# Shaping an antibody interface on a MarR family regulator

The antibody Fv covered a surface of its target, a MarR family transcriptional regulator, where a helix ran into a short loop, with other helices alongside. The patch combined exposed backbone, nonpolar side chains and charged residues.

Target sequence: MEEINDDSLRHVFMQVIRLQFLRSHSLLENTGMYPGQPPFIFALKKKDGQSQKELGESLGVKPSTITVMAQRLEKNGIVERRQDENDQRKSRIFLTDKGKELCQELERIHSQITDECFKGLTTDEKVIFRRLLMQIRDNLTEVCKNADIKGIEEFCRHHK

Starting Fv: VH: EVKLVESGGGLVKPGGSLKLSCAASGFTVSDYRLSWIRQTPEKRLEWVATISAKSIIIYYPDSVKGRFTISKDNARNTLYLQMSSLRSGDTALYYCTRLSMVFPGMNVWGQGTTVTVSS VL: DVLMTQTPLSLPVSLGDQASISCRSSQSVPVVFGFTRLEWYLQKPGQSPKLLIYKVSNRASGVPDRFSGSGSGTDFTLKISRVEAEDLGVYYCFQLAPDRLTFGSGTKLEIK

The predicted pose of the binder on its target:
């Protein structure tokens, strides 16, 4: 029996990450979206009517990136901007009916990848796997918080 | 066999309109990004329009934006290009193309249909 | 706007010669989903364009190994190690972004 050690676990973990990345992006190619746009759409699905500042903070990206993403999506009729009812200097971003349809396409893609990825796992195995992944995530989050590199610390805060 | 067949080209006066069709066989149009590419008399290839698999996202270059509309009819498994406000610069051989799901690129092309815009 | 310039515009060769075609982009070719979206197409006389090379250096299905692509950033090259009669036609480089499809100026490969 081959010995299971941390290097062999890390190797398989990296293969899983790479393969999931490749499969996800091959399916997303057919949507015509830019890579950063799916998280933007899902953020609005979760909480519609957010300001550009709120979206930037939620997604961990610069305001200029949010502006470009919003402009592209608005040109395609995926989102629309409205003035804030309480502050006419602010705009809020809403999903259109077409944007909600795009969310449904993205949800189908995510469900397809999930089903493909976890095929053959039992419910109990998924429960254990989730706990193990959460431990690894928490370990890395703690190391990133303690790093004396400003850019890495800022990245970890925005993506937790 | 995967195949694309364009039709609907012809002679039209400046300012006129024309609708091109692209019949697909061997695959389902709603599963792929599809595009219109044109070839000018000078043999330059120019992108004209792209439509996503589910027709939710559509792109045009500025040169045709507002004048051309790309669409699909899933029941007929057909791609369309509605052209209006045609100019002499739109004279070209119009191809429809399919993107490969395995790799980026246009790996399936039709034979093309000719549009001539002349007074 | 992105401009793709090919050199030479016309390349006369003898059968069996090596041929080399350059493609220069005015901006770095996009890396989308981890892949450099630079491709080469061949249009033989009377035919539609056909994909030859994708992702800079990957041959499409059925493309002979005498075709090779290379390059990075803004400068790319297509090489044919031994030109055959079936290779004659116009070669186009191409770059793909989600919202932009841009072709090069074209290079005609023809017999001396």
């Amino acid at each position: 029996m081959e010995e299971i050690n941390d290097d062999s676990l890390r190797h398989v973990f990296m293969q899983v990450i790479r393969l999931q990345f490749l499969r996800s992006h091959s399916l997303l190619e057919n949507t015509g979206m830019y890579p950063g746009q799916p998280p933007f759409i899902f953020a609005l699905k979760k909480k519609d009517g957010q300001s550009q500042k709120e979206l930037g903070e939620s997604l961990g990206v610069k305001p200029s990136t949010i502006t470009v993403m919003a402009q592209r999506l608005e040109k395609n009729g995926i989102v629309e901007r409205r003035q804030d009812e309480n502050d006419q200097r602010k705009s809020r971003i809403f999903l259109t009916d077409k944007g909600k349809e795009l969310c449904q396409e993205l949800e189908r893609i995510h469900s397809q990848i999930t089903d493909e990825c976890f095929k053959g796992l039992t419910t109990d195995e998924k429960v254990i796997f989730r706990r193990l992944l959460m431990q690894i995530r928490d370990n890395l989050t703690e190391v990133c918080k303690n790093a004396d590199i400003k850019g890495i610390e800022e990245f970890c805060r925005h993506h937790k | 066999e995967v195949k694309l067949v364009e039709s609907g080209g012809g002679l039209v006066k400046p300012g006129g309109s024309l609708k091109l069709s692209c019949a697909a066989s061997g695959f389902t149009v709603s599963d792929y990004r599809l595009s219109w590419i044109r070839q000018t008399p000078e043999k330059r290839l120019e992108w004209v329009a792209t439509i996503s698999a589910k027709s939710i996202i559509i792109y045009y270059p500025d040169s045709v934006k507002g004048r051309f509309t790309i669409s699909k009819d899933n029941a007929r498994n057909t791609l369309y290009l509605q052209m209006s406000s045609l100019r002499s610069g739109d004279t070209a051989l119009y191809y429809c193309t399919r993107l490969s799901m395995v790799f980026p690129g246009m790996n399936v092309w039709g034979q093309g249909t000719t549009v001539t815009v002349s007074s | 706007d992105v401009l793709m310039t090919q050199t030479p515009l016309s390349l006369p060769v003898s059968l069996g010669d090596q041929a080399s075609i350059s493609c220069r982009s005015s901006q770095s070719v996009p890396v989308v989903f981890g892949f450099t979206r630079l491709e080469w197409y061949l249009q033989k006389p009377g035919q539609s364009p056909k994909l030859l090379i994708y992702k800079v250096s990957n041959r499409a299905s059925g493309v002979p190994d005498r075709f090779s692509g290379s390059g990075s950033g803004t400068d790319f090259t297509l090489k044919i190690s031994r030109v055959e009669a079936e290779d004659l036609g116009v070669y186009y480089c191409f770059q793909l972004a989600p919202d932009r499809l841009t072709f090069g100026s074209g290079t005609k490969l023809e017999i001396k």

All structures and binding effects described here came from computation, not measurement. The prefixes H: and L: mark the antibody's heavy and light chains, each numbered sequentially, and unprefixed residues belong to the target. Each variant was built on the best design so far, called the reference, and compared with it.

## CDR-H2 and the target loop

In the H:I56Q + H:Y59G variant, the predicted interaction with the target was greatly weakened. H:Ile56 had rested against Lys98, Glu101, Leu102 and Glu105, while H:Tyr59 lay on Gly32 and hydrogen-bonded to its backbone. The variant could not be placed reliably. Losing nonpolar surface and a hydrogen bond was a plausible cause, but neither swap could be blamed individually.

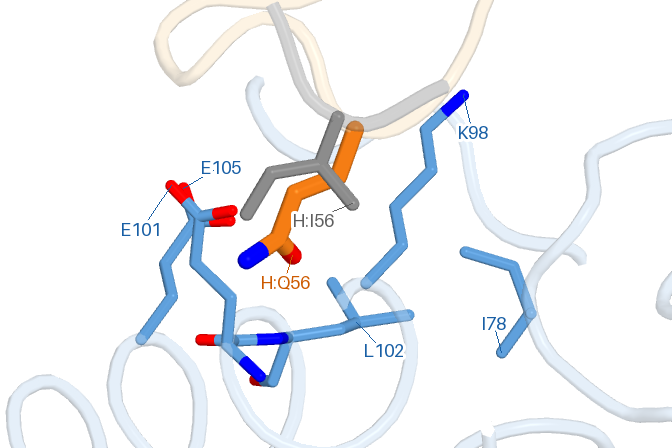
H:I56Q is overlaid on the earlier pose near Lys98, Glu101, Leu102 and Glu105, with the old side chain gray, the new one orange and target residues blue. In every panel, a dashed line is a polar contact in that particular model; the discussion ignores those that don't recur across predictions.

H:I57P, compared with the reference, was predicted to reduce affinity sharply. The isoleucine had contacted Gly32 and Met33, and no dependable binding geometry emerged with proline. Proline restricts the backbone and lacks an amide hydrogen, so it may have distorted CDR-H2.

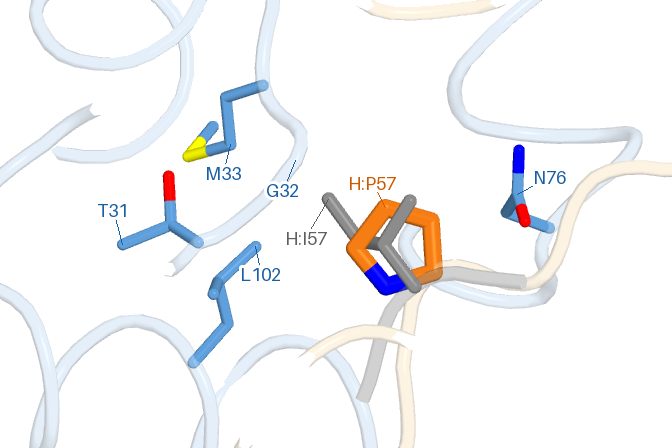
H:I57P is overlaid on the earlier pose beside Thr31, Gly32 and Met33.

For H:I58V, the model indicated essentially unaltered binding. A backbone hydrogen bond to Asn76 gave way to a marginal contact, and neighboring H:Ile57 lost its contact with Gly32. Neither interaction appeared essential, and the starting design remained the reference.

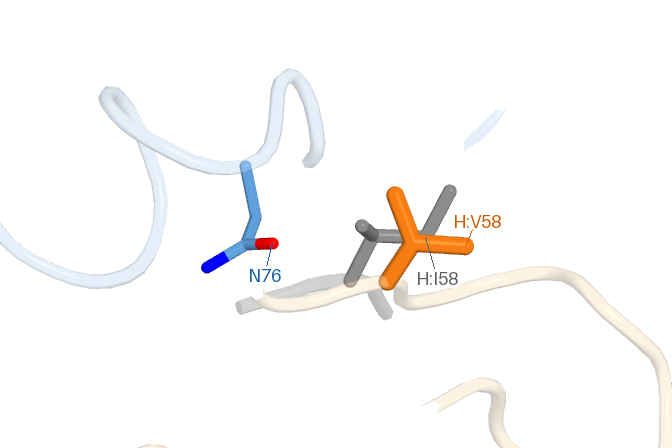
H:I58V is shown with Asn76.

## Contacts around Glu29, Gly32 and Tyr34

In the H:Y59W + L:F33L variant, the computed interaction was weakened. H:Tyr59 had bonded to the Gly32 backbone, and L:Phe33 in CDR-L1 had lain against His25, Glu29 and Pro35. Tryptophan lacks tyrosine's hydroxyl and leucine offers less surface than phenylalanine, but without a trustworthy structure either explanation remained tentative.

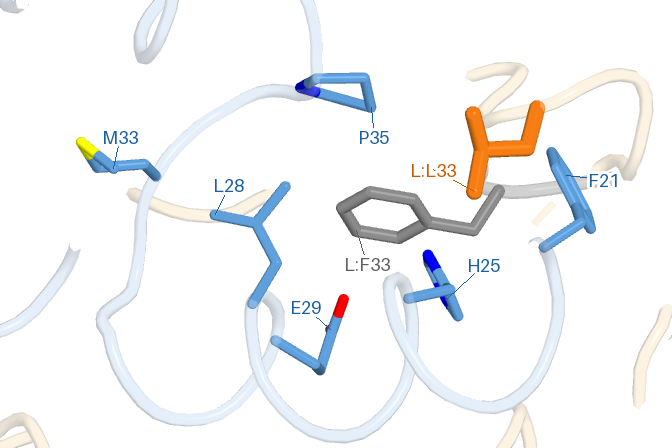
L:F33L is shown with His25, Leu28, Glu29 and Pro35.

Relative to the reference, L:R37I + L:D99I was expected to reduce affinity severely. L:Arg37 had formed a salt bridge with Glu29, and L:Asp99 in CDR-L3 a hydrogen bond with Tyr34. The variant's placement was uncertain. An isoleucine side chain can make neither interaction, which suggested that at least one of these polar residues mattered.

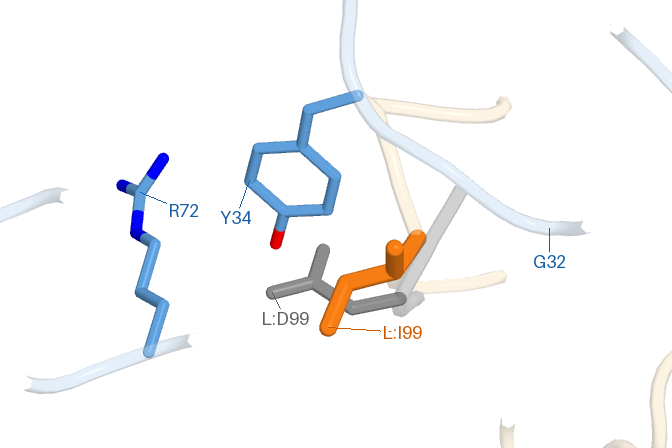
L:D99I is shown with Gly32, Tyr34 and Arg72.

## CDR-H3 and positions outside the contact surface

The model gave improved binding for H:F103L + L:T36I. Neither original residue had touched the target consistently. H:Leu103 now met Ser26, while L:Ile36 still made no steady contact. Nearby, H:Met101 gained a backbone hydrogen bond to Glu29, and H:Val102 settled against Ser26 and Glu29, although the contacts of H:Arg33 with Gly32 and H:Ile56 with Glu105 disappeared. CDR-H3 seemed to fit the helix better, an effect that could not be assigned to one swap. Both were carried into the new reference.

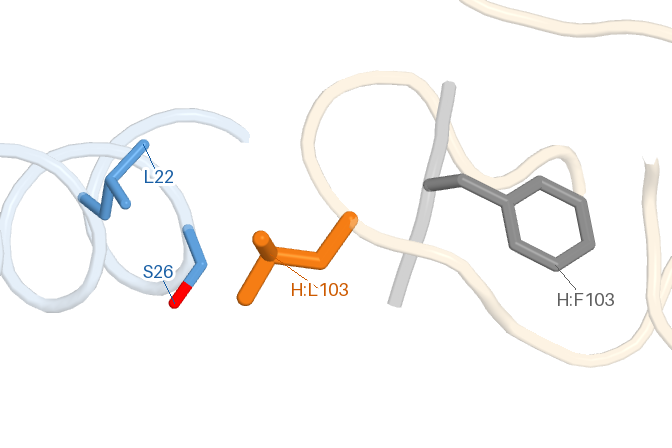
H:F103L is shown with Leu22 and Ser26.

In the H:G105E variant, the predicted interaction was greatly strengthened. Neither glycine nor glutamate at this CDR-H3 position held a steady target contact. Elsewhere, H:Tyr59 gained a hydrogen bond to Asn76, while H:Ile57 lost contact with Met33 and H:Leu103 with Ser26. These changes did not readily explain so large a gain, though replacing a flexible glycine may have steadied the loop. This variant became the reference.

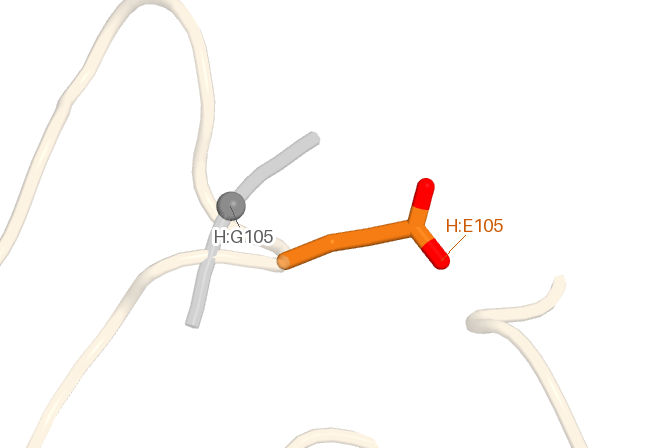
H:G105E is shown with the old binder overlaid on the new pose and no target residue close enough to draw.

H:L34M + L:V31P, set against this reference, was predicted to preserve affinity. These CDR-H1 and CDR-L1 positions lacked persistent target contacts before and after. H:Leu103 regained its contact with Ser26 without evident benefit, and the swaps were not retained.

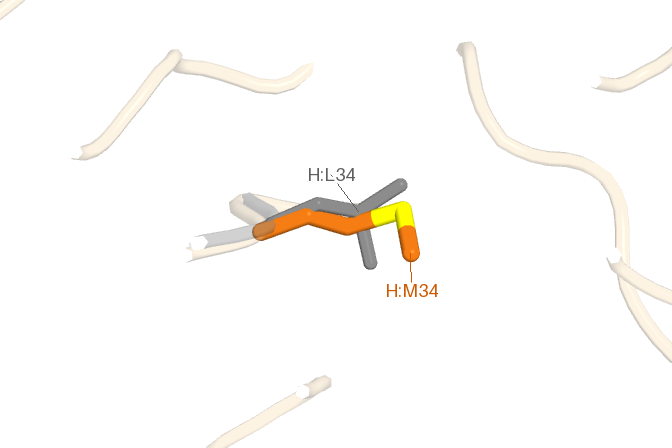
H:L34M is shown with no target residue within drawing range.

## Around Asn30 and its helix

For H:A53S + L:F33Y, modelled binding was about the same. H:Ser53 kept alanine's backbone hydrogen bond with Asn30 and added bonds to the Asn30 backbone and Glu105. L:Tyr33 kept the ring contacts and bonded to the backbones of Leu28, Glu29 and Met33. Polar groups must give up water to form such bonds, which may have cancelled the gain. Neither swap was kept.

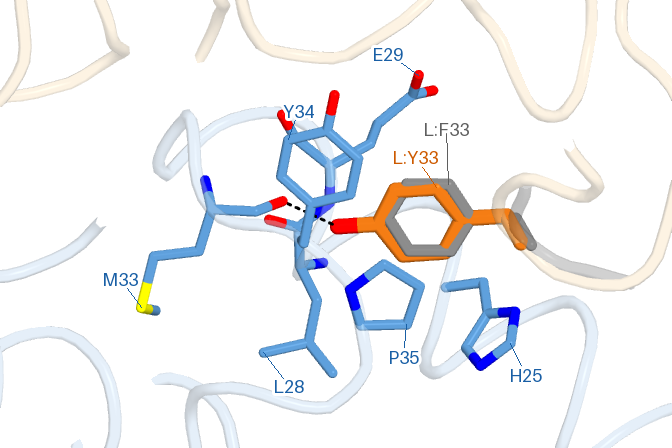
L:F33Y is shown with His25, Leu28, Glu29, Met33 and Pro35.

In the H:A53L + H:I57K variant, the computed interaction was much weaker. H:Leu53 preserved alanine's contacts with Asn30. H:Lys57 still touched Ile78, as isoleucine had, but left Gly32 and hydrogen-bonded to Gln37. H:Tyr59 also lost its packing against Gly32 and its bond to Asn76. The added charge, the added bulk or both may have shifted CDR-H2, and separating the like charges of H:Lys65 and Lys75 did not compensate.

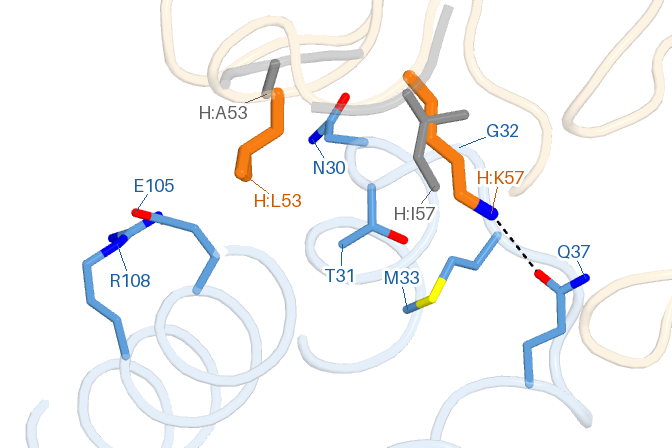
H:A53L + H:I57K is shown with Asn30, Gly32, Gln37 and Glu105.

Compared with the reference, H:Y32H + H:L103Y was expected to leave affinity similar. H:His32 only grazed Asn30, like the tyrosine before it. H:Tyr103 leaned on Ser26, whereas leucine had leaned on Leu22. This looked like an even trade along the helix, and the reference stood.

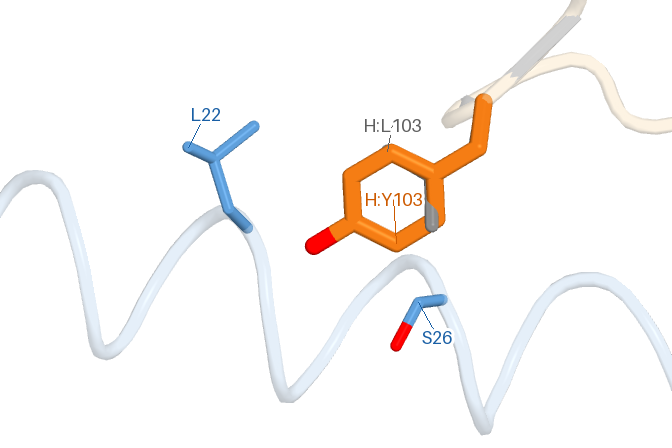
H:L103Y is shown with Leu22 and Ser26.

## CDR-L1, CDR-H1 and CDR-H2

The model returned unaltered binding for L:V31P alone. Neither valine nor proline engaged the target steadily. Unlike heavy-chain position 57, this site apparently accommodated proline, but the swap was not adopted.

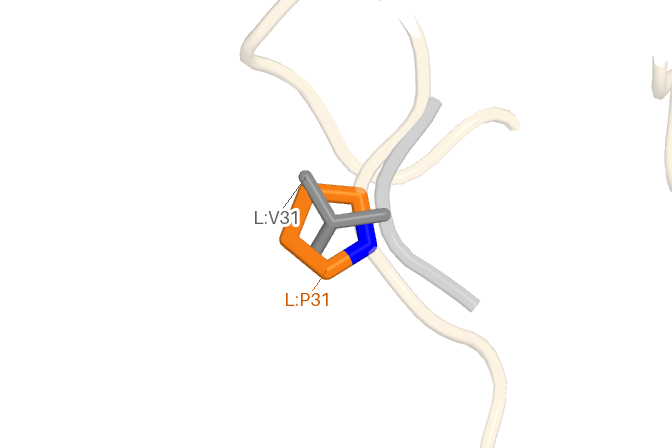
L:V31P is shown with no target residue near enough to include.

In the H:Y32L variant, the predicted interaction was preserved. Leucine, like tyrosine and histidine, merely brushed Asn30, suggesting that no ring was needed. New contacts of H:Met101 with Glu29 and H:Leu103 with Ser26 brought no clear advantage, so the reference was unchanged.

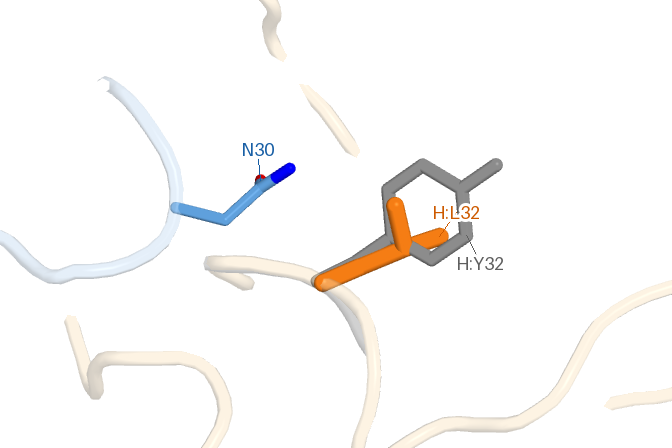
H:Y32L is shown with Asn30.

H:D31G + H:I57T was predicted to lower affinity relative to the reference. H:Gly31 stayed at the fringe of Asn30, as aspartate had. H:Thr57 kept the Ile78 contact but exchanged packing against Gly32 for a hydrogen bond to the Thr31 backbone. A smaller, polar residue probably suited this site less well, although glycine might also have loosened CDR-H1.

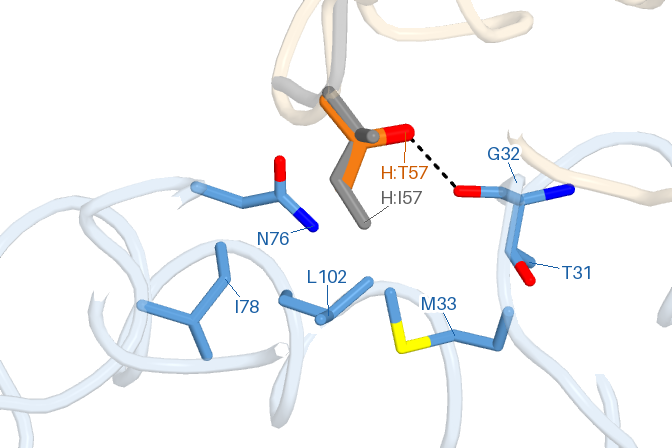
H:I57T is shown with Thr31, Gly32 and Ile78.

For L:V32W + L:F33Q, the model showed little change in binding. Valine had scarcely reached Pro35, whereas L:Trp32 covered both His25 and Pro35. L:Gln33 gave up phenylalanine's contacts and only skimmed Phe21, and H:Tyr59 lost its packing against Gly32. The new ring may have stood in for the lost one next door. The pair was not carried forward.

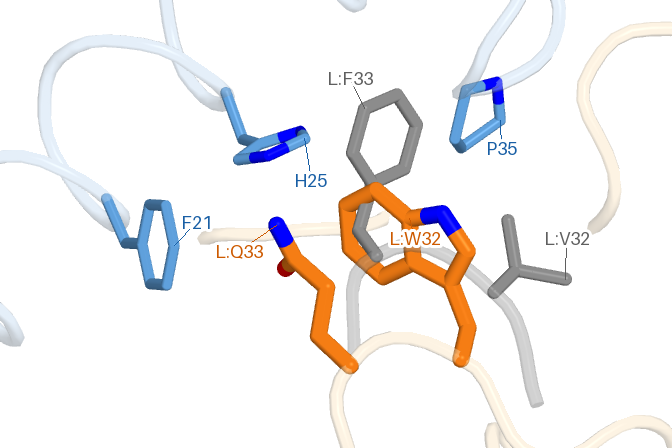
L:V32W + L:F33Q is shown with Phe21, His25 and Pro35, with the old binder overlaid on the new pose.

In the H:D31T + H:I58V variant, the computed interaction was maintained. Before and after, these positions made only glancing contact with Asn30 and Asn76, respectively, which probably explained their tolerance. Neither swap was retained.

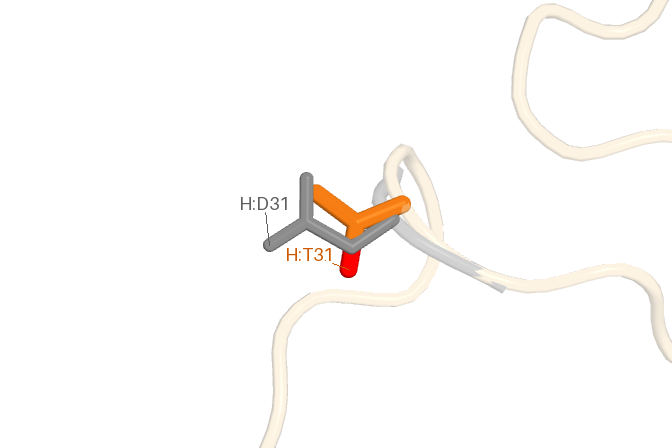
H:D31T is shown with no target residue close enough to draw.

## The whole interface

The best design carried H:F103L + H:G105E + L:T36I. It had a confidently modelled interface and was predicted to bind far better than the starting Fv.

Final Fv: VH: EVKLVESGGGLVKPGGSLKLSCAASGFTVSDYRLSWIRQTPEKRLEWVATISAKSIIIYYPDSVKGRFTISKDNARNTLYLQMSSLRSGDTALYYCTRLSMVLPEMNVWGQGTTVTVSS VL: DVLMTQTPLSLPVSLGDQASISCRSSQSVPVVFGFIRLEWYLQKPGQSPKLLIYKVSNRASGVPDRFSGSGSGTDFTLKISRVEAEDLGVYYCFQLAPDRLTFGSGTKLEIK

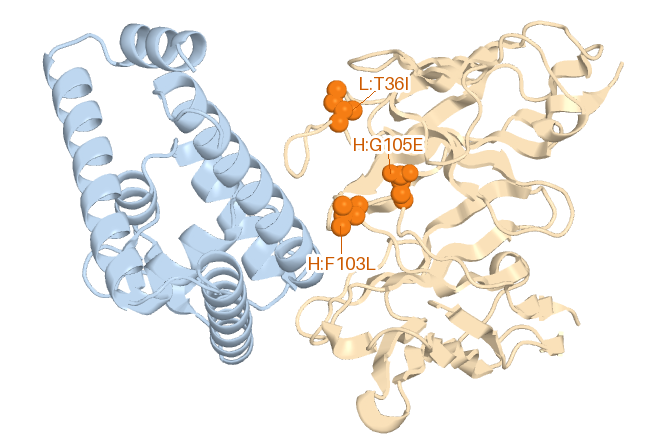
The final complex is shown with the target pale blue, the binder pale orange and the side chains from H:F103L + H:G105E + L:T36I as orange spheres.

The predictions favored a binder that covered the target loop and its neighboring helices with nonpolar CDR-H2 side chains: H:Ile56 against Lys98, Glu101 and Leu102, and H:Ile57 against Gly32 and Ile78. Beside them, H:Tyr59 supplied both a ring and hydrogen bonds to Gly32 and Asn76, while alanine or serine suited heavy-chain position 53 at Asn30. On the light chain, the results pointed to an aromatic residue near His25 and Pro35, and to keeping the polar pair L:Arg37 and L:Asp99, although only the aspartate, bonded to Tyr34, appeared in the final interface.

The predicted gains came with glutamate in place of glycine at heavy-chain position 105, outside the contact surface, and with H:Leu103 and L:Ile36 together. In the favored arrangement, H:Val102 and H:Leu103 lay along the target helix, while H:Ser100 and the H:Met101 backbone bonded to Glu29.

The predictions argued against proline at heavy-chain position 57 and, less directly because the swaps were paired, against polar or charged replacements for H:Ile56 and H:Ile57 or removal of H:Tyr59. Extra hydrogen bonds alone did not ensure better predicted binding.